# A minibinder on the strand and helix of a LysR substrate-binding domain

The surface this binder covers is an exposed β-strand and a neighbouring helix on a LysR substrate-binding domain-containing protein from Actinomycetes. The strand offers backbone hydrogen bonds, while the helix presents valines and alanines bordered by charged residues. Every structure and binding outcome here is predicted from modelled complexes, not measured.

Target sequence: MLPDPWAQDTVARFERATGTTVSLIRTDDALAAVQQGRVNIAVVRGQVTSTAVRVVHLFNESRVAVCSVHSRLARRSELDWAQVPQWPLVVNVSSGTTGPWSWPPGEGPRTVVETSNFDEWIESVAADRGIGVIPDVAVRRNIHPGVRFIALNGAPQSEVSLAFLPRARNAELRRFVEAAVASAAECDS

Starting binder, 67 residues: SDWVLPQLYISVQRSADGSDPIVRIQLRLERSDGREYLVDEELPADEFEEHGFDIIDERIDAVRAAN

The binder's first strand pairs with the target's, its I10 and V12 making backbone hydrogen bonds in the stretch from target V55 to H57. From the binder's helix, F48 and F53 rest against the target helix, while E49 and D57 form salt bridges with target R13 and R174, respectively. Each round makes one or more swaps in the parent, the best binder so far.

## The rim and the binder's strands

Round 1 is E50K, and my guess from the model is that it leaves binding about unchanged. On the binder's helix, E50 has no steady partner, and lysine only grazes target R175. Reversing a charge so loosely engaged seems to matter little. The starting design remains the parent.

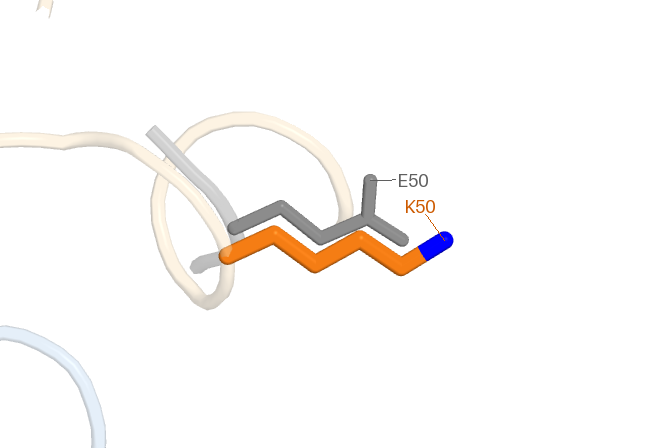
E50K, with the old side chain gray and the new one orange; target residues, blue in close-ups, are too distant to appear here. These views use one predicted model apiece and draw its polar contacts as dashes; the text follows the consensus of the predictions, so the two can differ.

With P21F in round 2, binding is expected to decrease relative to the parent. Either residue, on the binder's second strand, lies against target A185, but binder R14 loses its packing on A185 and its hydrogen bond to the backbone of target C187. The large ring may disturb a corner that compact, rigid proline suits. The swap is dropped.

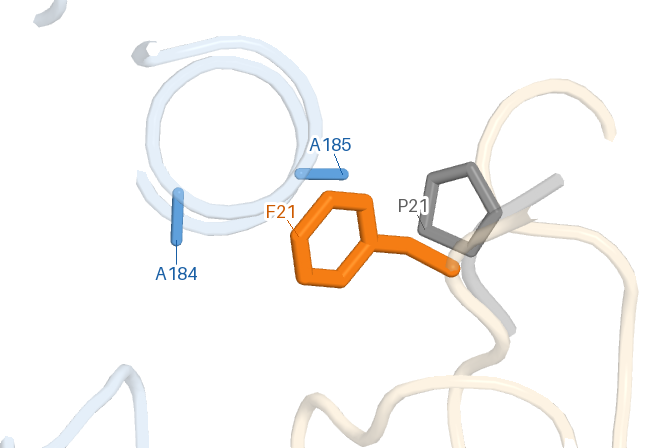
P21F beside target A184 and A185.

Round 3 brings L8V, and its predicted effect is reduced engagement of the target. Valine still touches target R54 from the first strand, but the backbone hydrogen bond between binder I10 and target V55 disappears. Although valine generally favors strands, its shorter side chain may shift the pairing here. Leucine stays.

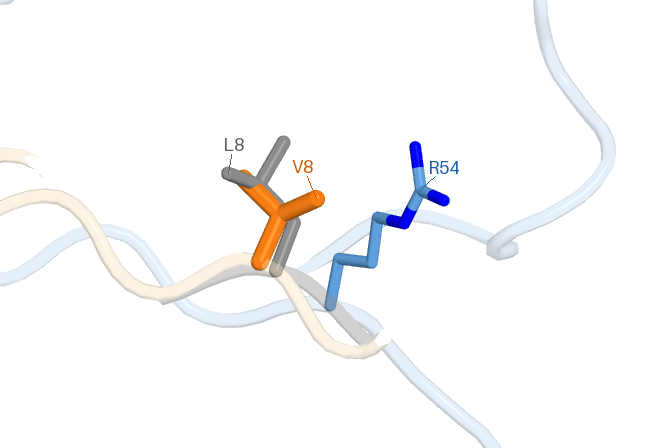
L8V beside target R54.

## The helix face and the strand alongside

Carrying P21I+F48Y+F53R in round 4, the binder is predicted to be greatly impaired, and the parent stands. In the parent, binder P21 touches target A185, F48 covers target E178 and V181, and F53 lies along target R174, V177 and E178. The variant cannot be placed reliably, so its contacts are unknown. Adding a hydroxyl and a positive charge to this packed face could be costly, but no single swap can be blamed.

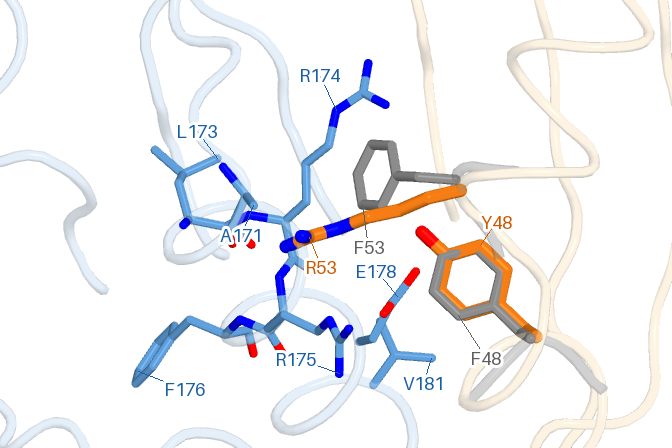
F53R and F48Y, overlaid on the parent's pose, with target residues including R174, E178 and V181.

Round 5 tries P6Y, which I expect from the model to weaken binding. In the loop before the first strand, binder P6 makes a backbone hydrogen bond to target R54, whereas tyrosine finds no lasting contact. Binder L5 also leaves target P166, though binder R14 gains packing on target D188. Proline, which is retained, probably holds this loop in a useful shape.

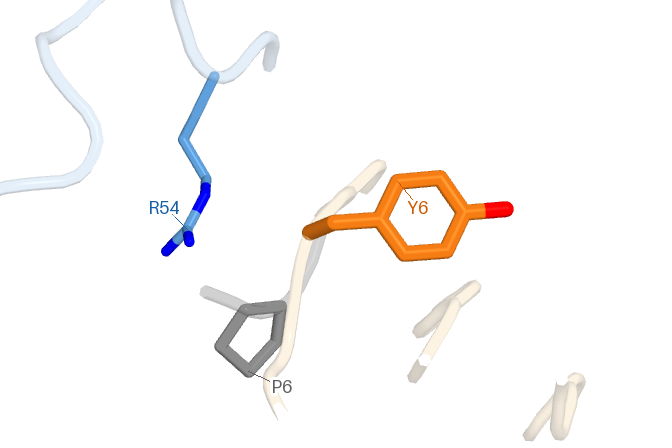
P6Y beside target R54.

Once A45L is introduced in round 6, binding is expected to fall far below the parent's. On the binder's helix, A45 just brushes target A185, and with leucine no dependable bound arrangement emerges. Leucine may reach farther than the space between the helices allows. It is not kept.

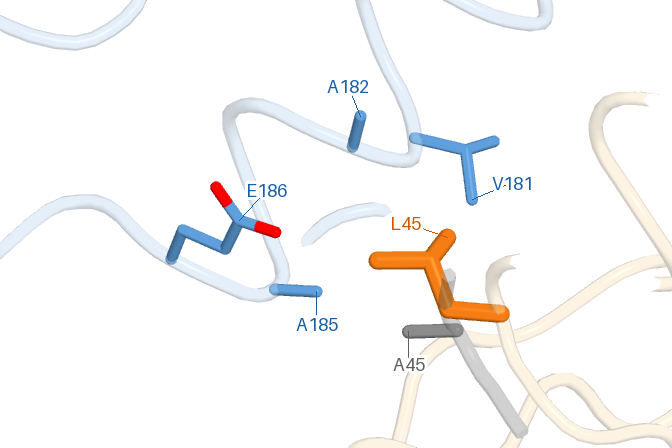
A45L with target V181, A182, A185 and E186.

For I10F+F48S+E49M in round 7, the computed effect is a large drop in engagement, so the set is discarded. In the parent, binder I10 packs against target V56, F48 covers the target helix, and E49 pairs with target R13. The swaps add bulk, remove a ring and erase a charge, respectively. With no trustworthy pose and everything changed together, their effects cannot be separated.

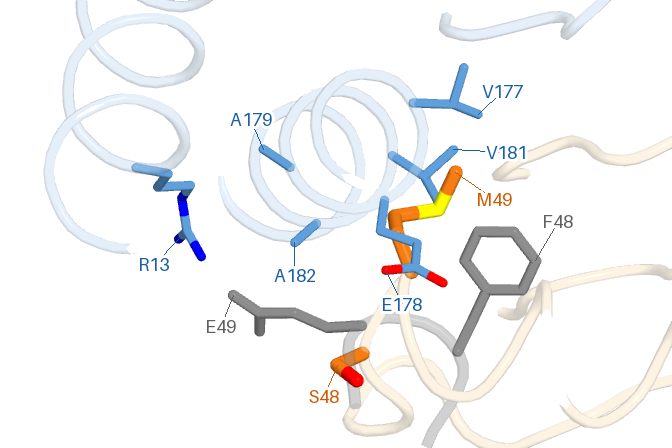
E49M and F48S, overlaid on the parent's pose, with target residues including R13, E178, V181 and A182.

With I10F alone in round 8, the binder is modelled as impaired relative to the parent. Binder I10 sits in the middle of the strand pairing, bonded through its backbone to target V55 and H57. The variant's placement is uncertain, but a ring plausibly needs more room than the paired strands leave. This swap is also set aside.

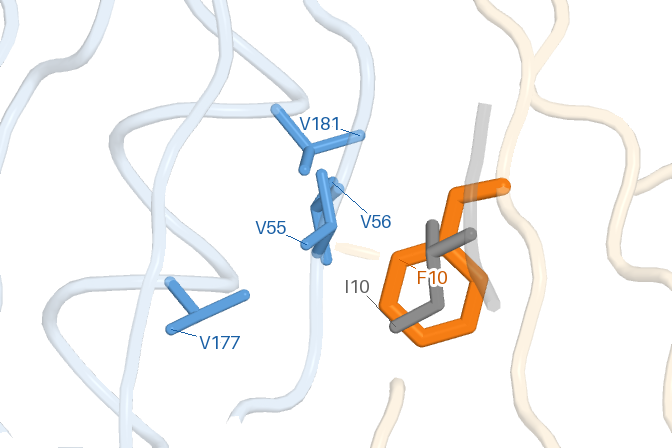
I10F with target V55, V56, V177 and V181.

Round 9 is F48L, and the prediction is that it weakens binding sharply. Binder F48 spreads over target E178 and V181, while the leucine variant settles into no convincing position. Since leucine is also hydrophobic, the ring's breadth and shape probably matter. Phenylalanine stays.

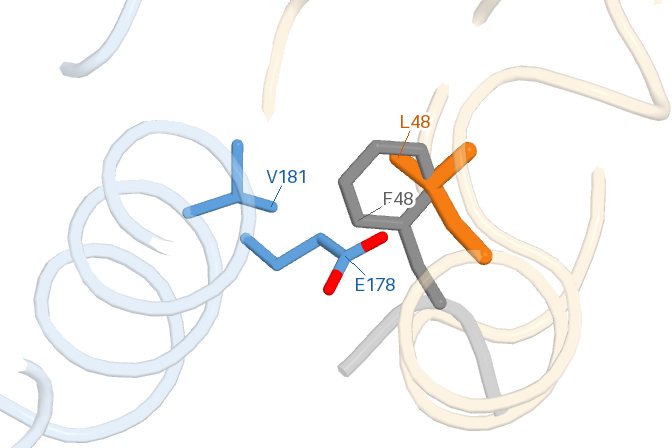
F48L with target E178 and V181.

## The loop into the second strand

With D20R in round 10, binding is expected to increase, and the variant becomes the parent. Neither residue in this binder loop holds a steady target contact, and binder R14 loses its contacts with target A185 and C187, so the contacts do not explain the gain. One possibility is a longer-range preference for positive charge near target E186 and D188. The same R14 contacts vanish in round 2, which suggests that their loss alone does not explain that decline.

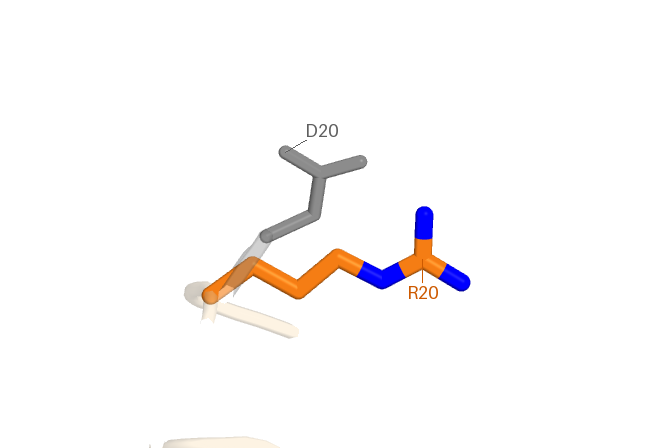
D20R, with no target residue near enough to be drawn.

Round 11 tests P21I, with engagement predicted to be lower than the new parent's. Isoleucine keeps the contact with target A185, but the salt bridge from binder R14 to target D188 is lost. Both isoleucine and phenylalanine touch A185 yet fare worse, so proline's contribution may be its backbone shape. It remains in place.

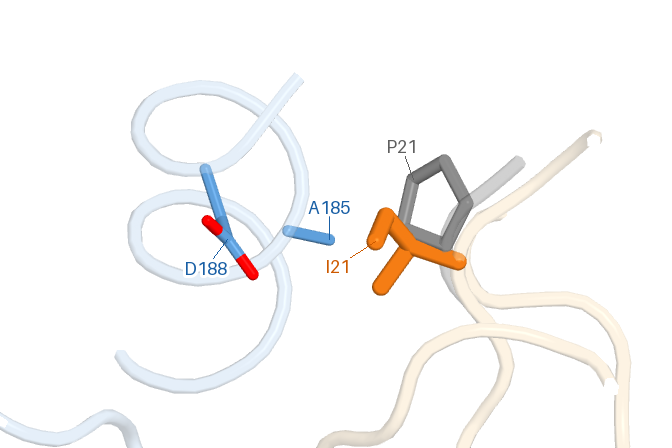
P21I with target A185 and D188.

## The paired strands and the space between the helices

Carrying Q7M+I10A+E50K in round 12, the binder is predicted to improve, and all three swaps pass into the parent. Binder Q7 has no steady partner, whereas methionine lays its flexible, nonpolar chain against target V53 and P166. Binder A10 still touches target V56 and bonds to H57, and it restores the backbone bond to target V55 that I10 lacks in the outgoing parent. Binder L8 gains a backbone bond to target V55, and binder S11 a hydrogen bond to target H57, although binder V23 leaves target V181.

A smaller residue at binder position 10 may let the strands close up while methionine anchors one end. Binder K50 gives up the glutamate's faint touch on target R175, and that swap is about neutral alone in round 1. The other two are therefore likelier contributors, but neither is isolated.

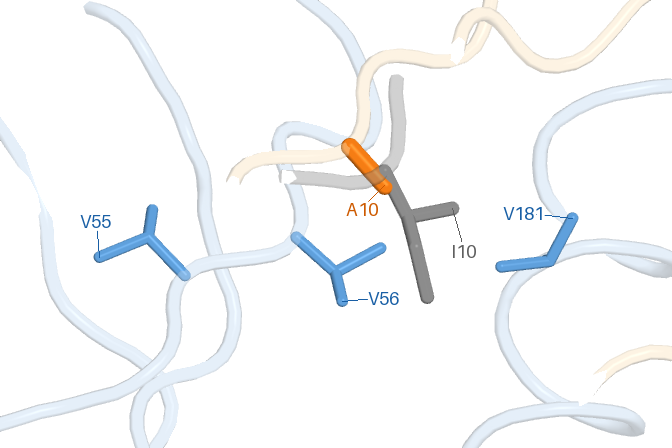
I10A with target V55, V56 and V181.

Round 13 makes A10F, and my reading of the model is that binding weakens greatly. The ring touches target V56, but the position loses its backbone bonds to target V55 and H57. Binder L8 loses its bond to V55 too, and binder M7 leaves target V53 and P166. New packing by binder P21, V23 and E49, on target E186, V181 and R13 respectively, does not compensate. Bulk here appears to pry the strands apart, consistent with round 8, and alanine stays.

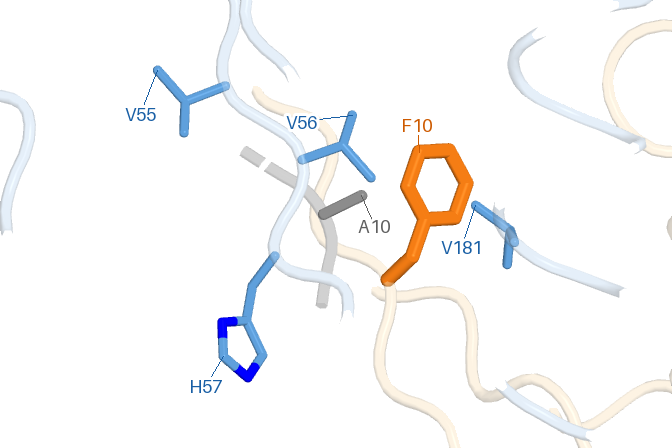
A10F with target V55, V56, H57 and V181.

Once A45V is made in round 14, binding is expected to rise above the parent's, and the swap is carried forward. Where alanine only skims target A185, valine nestles against target V181, A182 and A185. Set beside leucine in round 6, albeit on an earlier parent, this suggests a shallow hollow that valine fills and a longer side chain overfills.

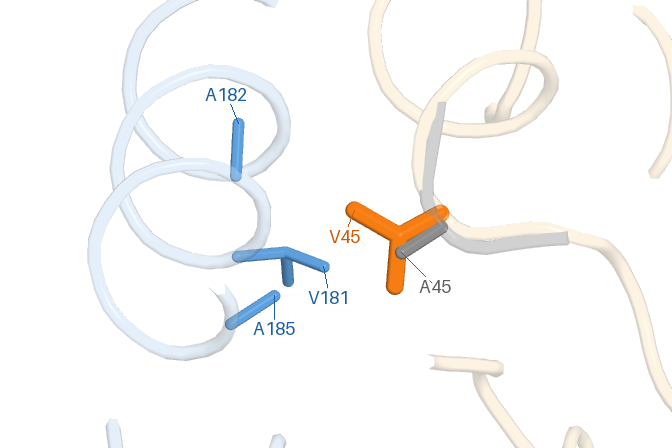
A45V with target V181, A182 and A185.

Round 15 combines V12I+R14H+E49D, and the modelled effect is much poorer engagement. Binder I12 keeps valine's backbone bond to target H57 and its packing on L58 and V181, but loses target A185. Binder H14 now touches A185, where the parent's R14 has no steady contact. Binder D49 trades the salt bridge with target R13 for a salt bridge and backbone hydrogen bond with target R175. Binder S11 also loses its bond to target H57, and binder V45 its contact with target A182. This round alone cannot apportion the damage, and the parent stands.

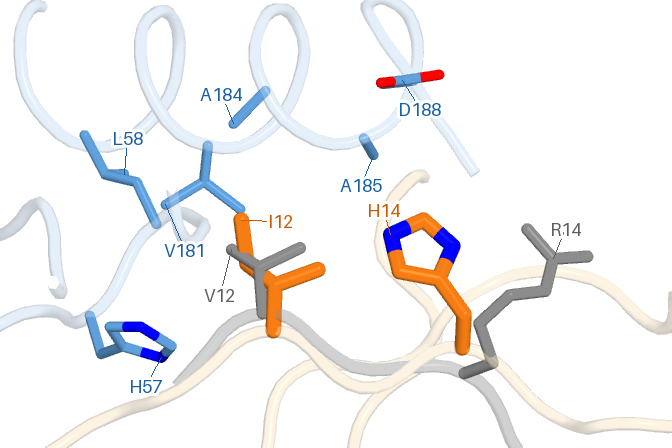
V12I and R14H with target H57, L58, V181, A184, A185 and D188.

Carrying only V12I in round 16, the binder is again predicted to be greatly impaired, and valine is kept. Isoleucine preserves valine's contacts and adds target A184, yet the hydrogen bond from binder S11 to target H57 is lost again. The extra carbon may crowd the junction of the target's strand and helix. This swap suffices for a large loss, though that does not show its round 15 companions to be harmless.

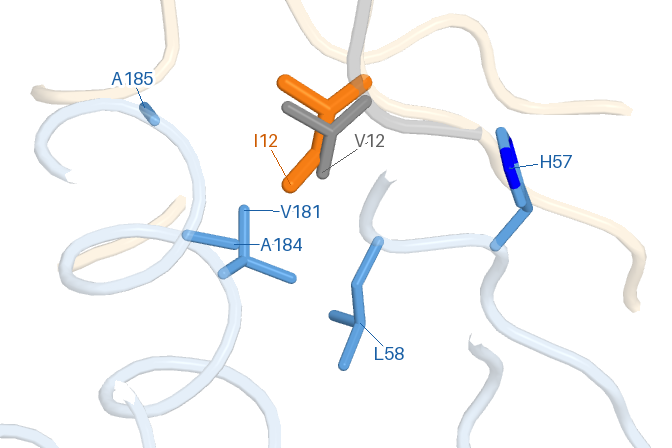
V12I with target H57, L58, V181, A184 and A185.

## The whole interface

The best design overall comes from round 14 and carries Q7M+I10A+D20R+A45V+E50K. It is predicted to bind far better than the starting design, with a confidently modelled interface.

Final sequence: SDWVLPMLYASVQRSADGSRPIVRIQLRLERSDGREYLVDEELPVDEFEKHGFDIIDERIDAVRAAN

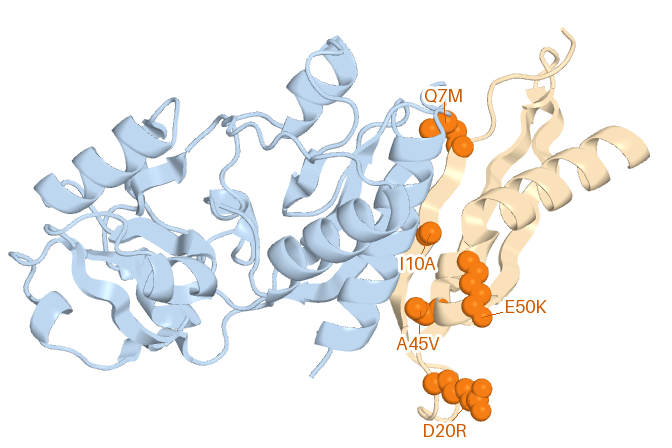
The final complex, with the target pale blue, the binder pale orange and side chains that differ from the start as orange spheres.

The predictions favor close backbone pairing with target V55 and H57, supplied by binder positions 8, 10 and 12. Among the residues tried, they prefer leucine at 8, valine at 12 and a small side chain at 10, the last tested together with a methionine at 7 that reaches target A52, V53 and P166. Binder S11 adds a hydrogen bond to target H57, and prolines at binder positions 6 and 21 appear to support the flanks.

Against the target helix, the favored binder has valine at 45 and phenylalanine at 48. It also retains F53 and the salt bridges from E49 and D57 to target R13 and R174, although none of these is tested alone. Arginine is favored over aspartate at binder position 20, for reasons the contacts leave open. The predictions argue against replacing either proline with a bulky residue, shrinking F48, or overfilling positions 10, 12 and 45, where a single extra carbon can be too much.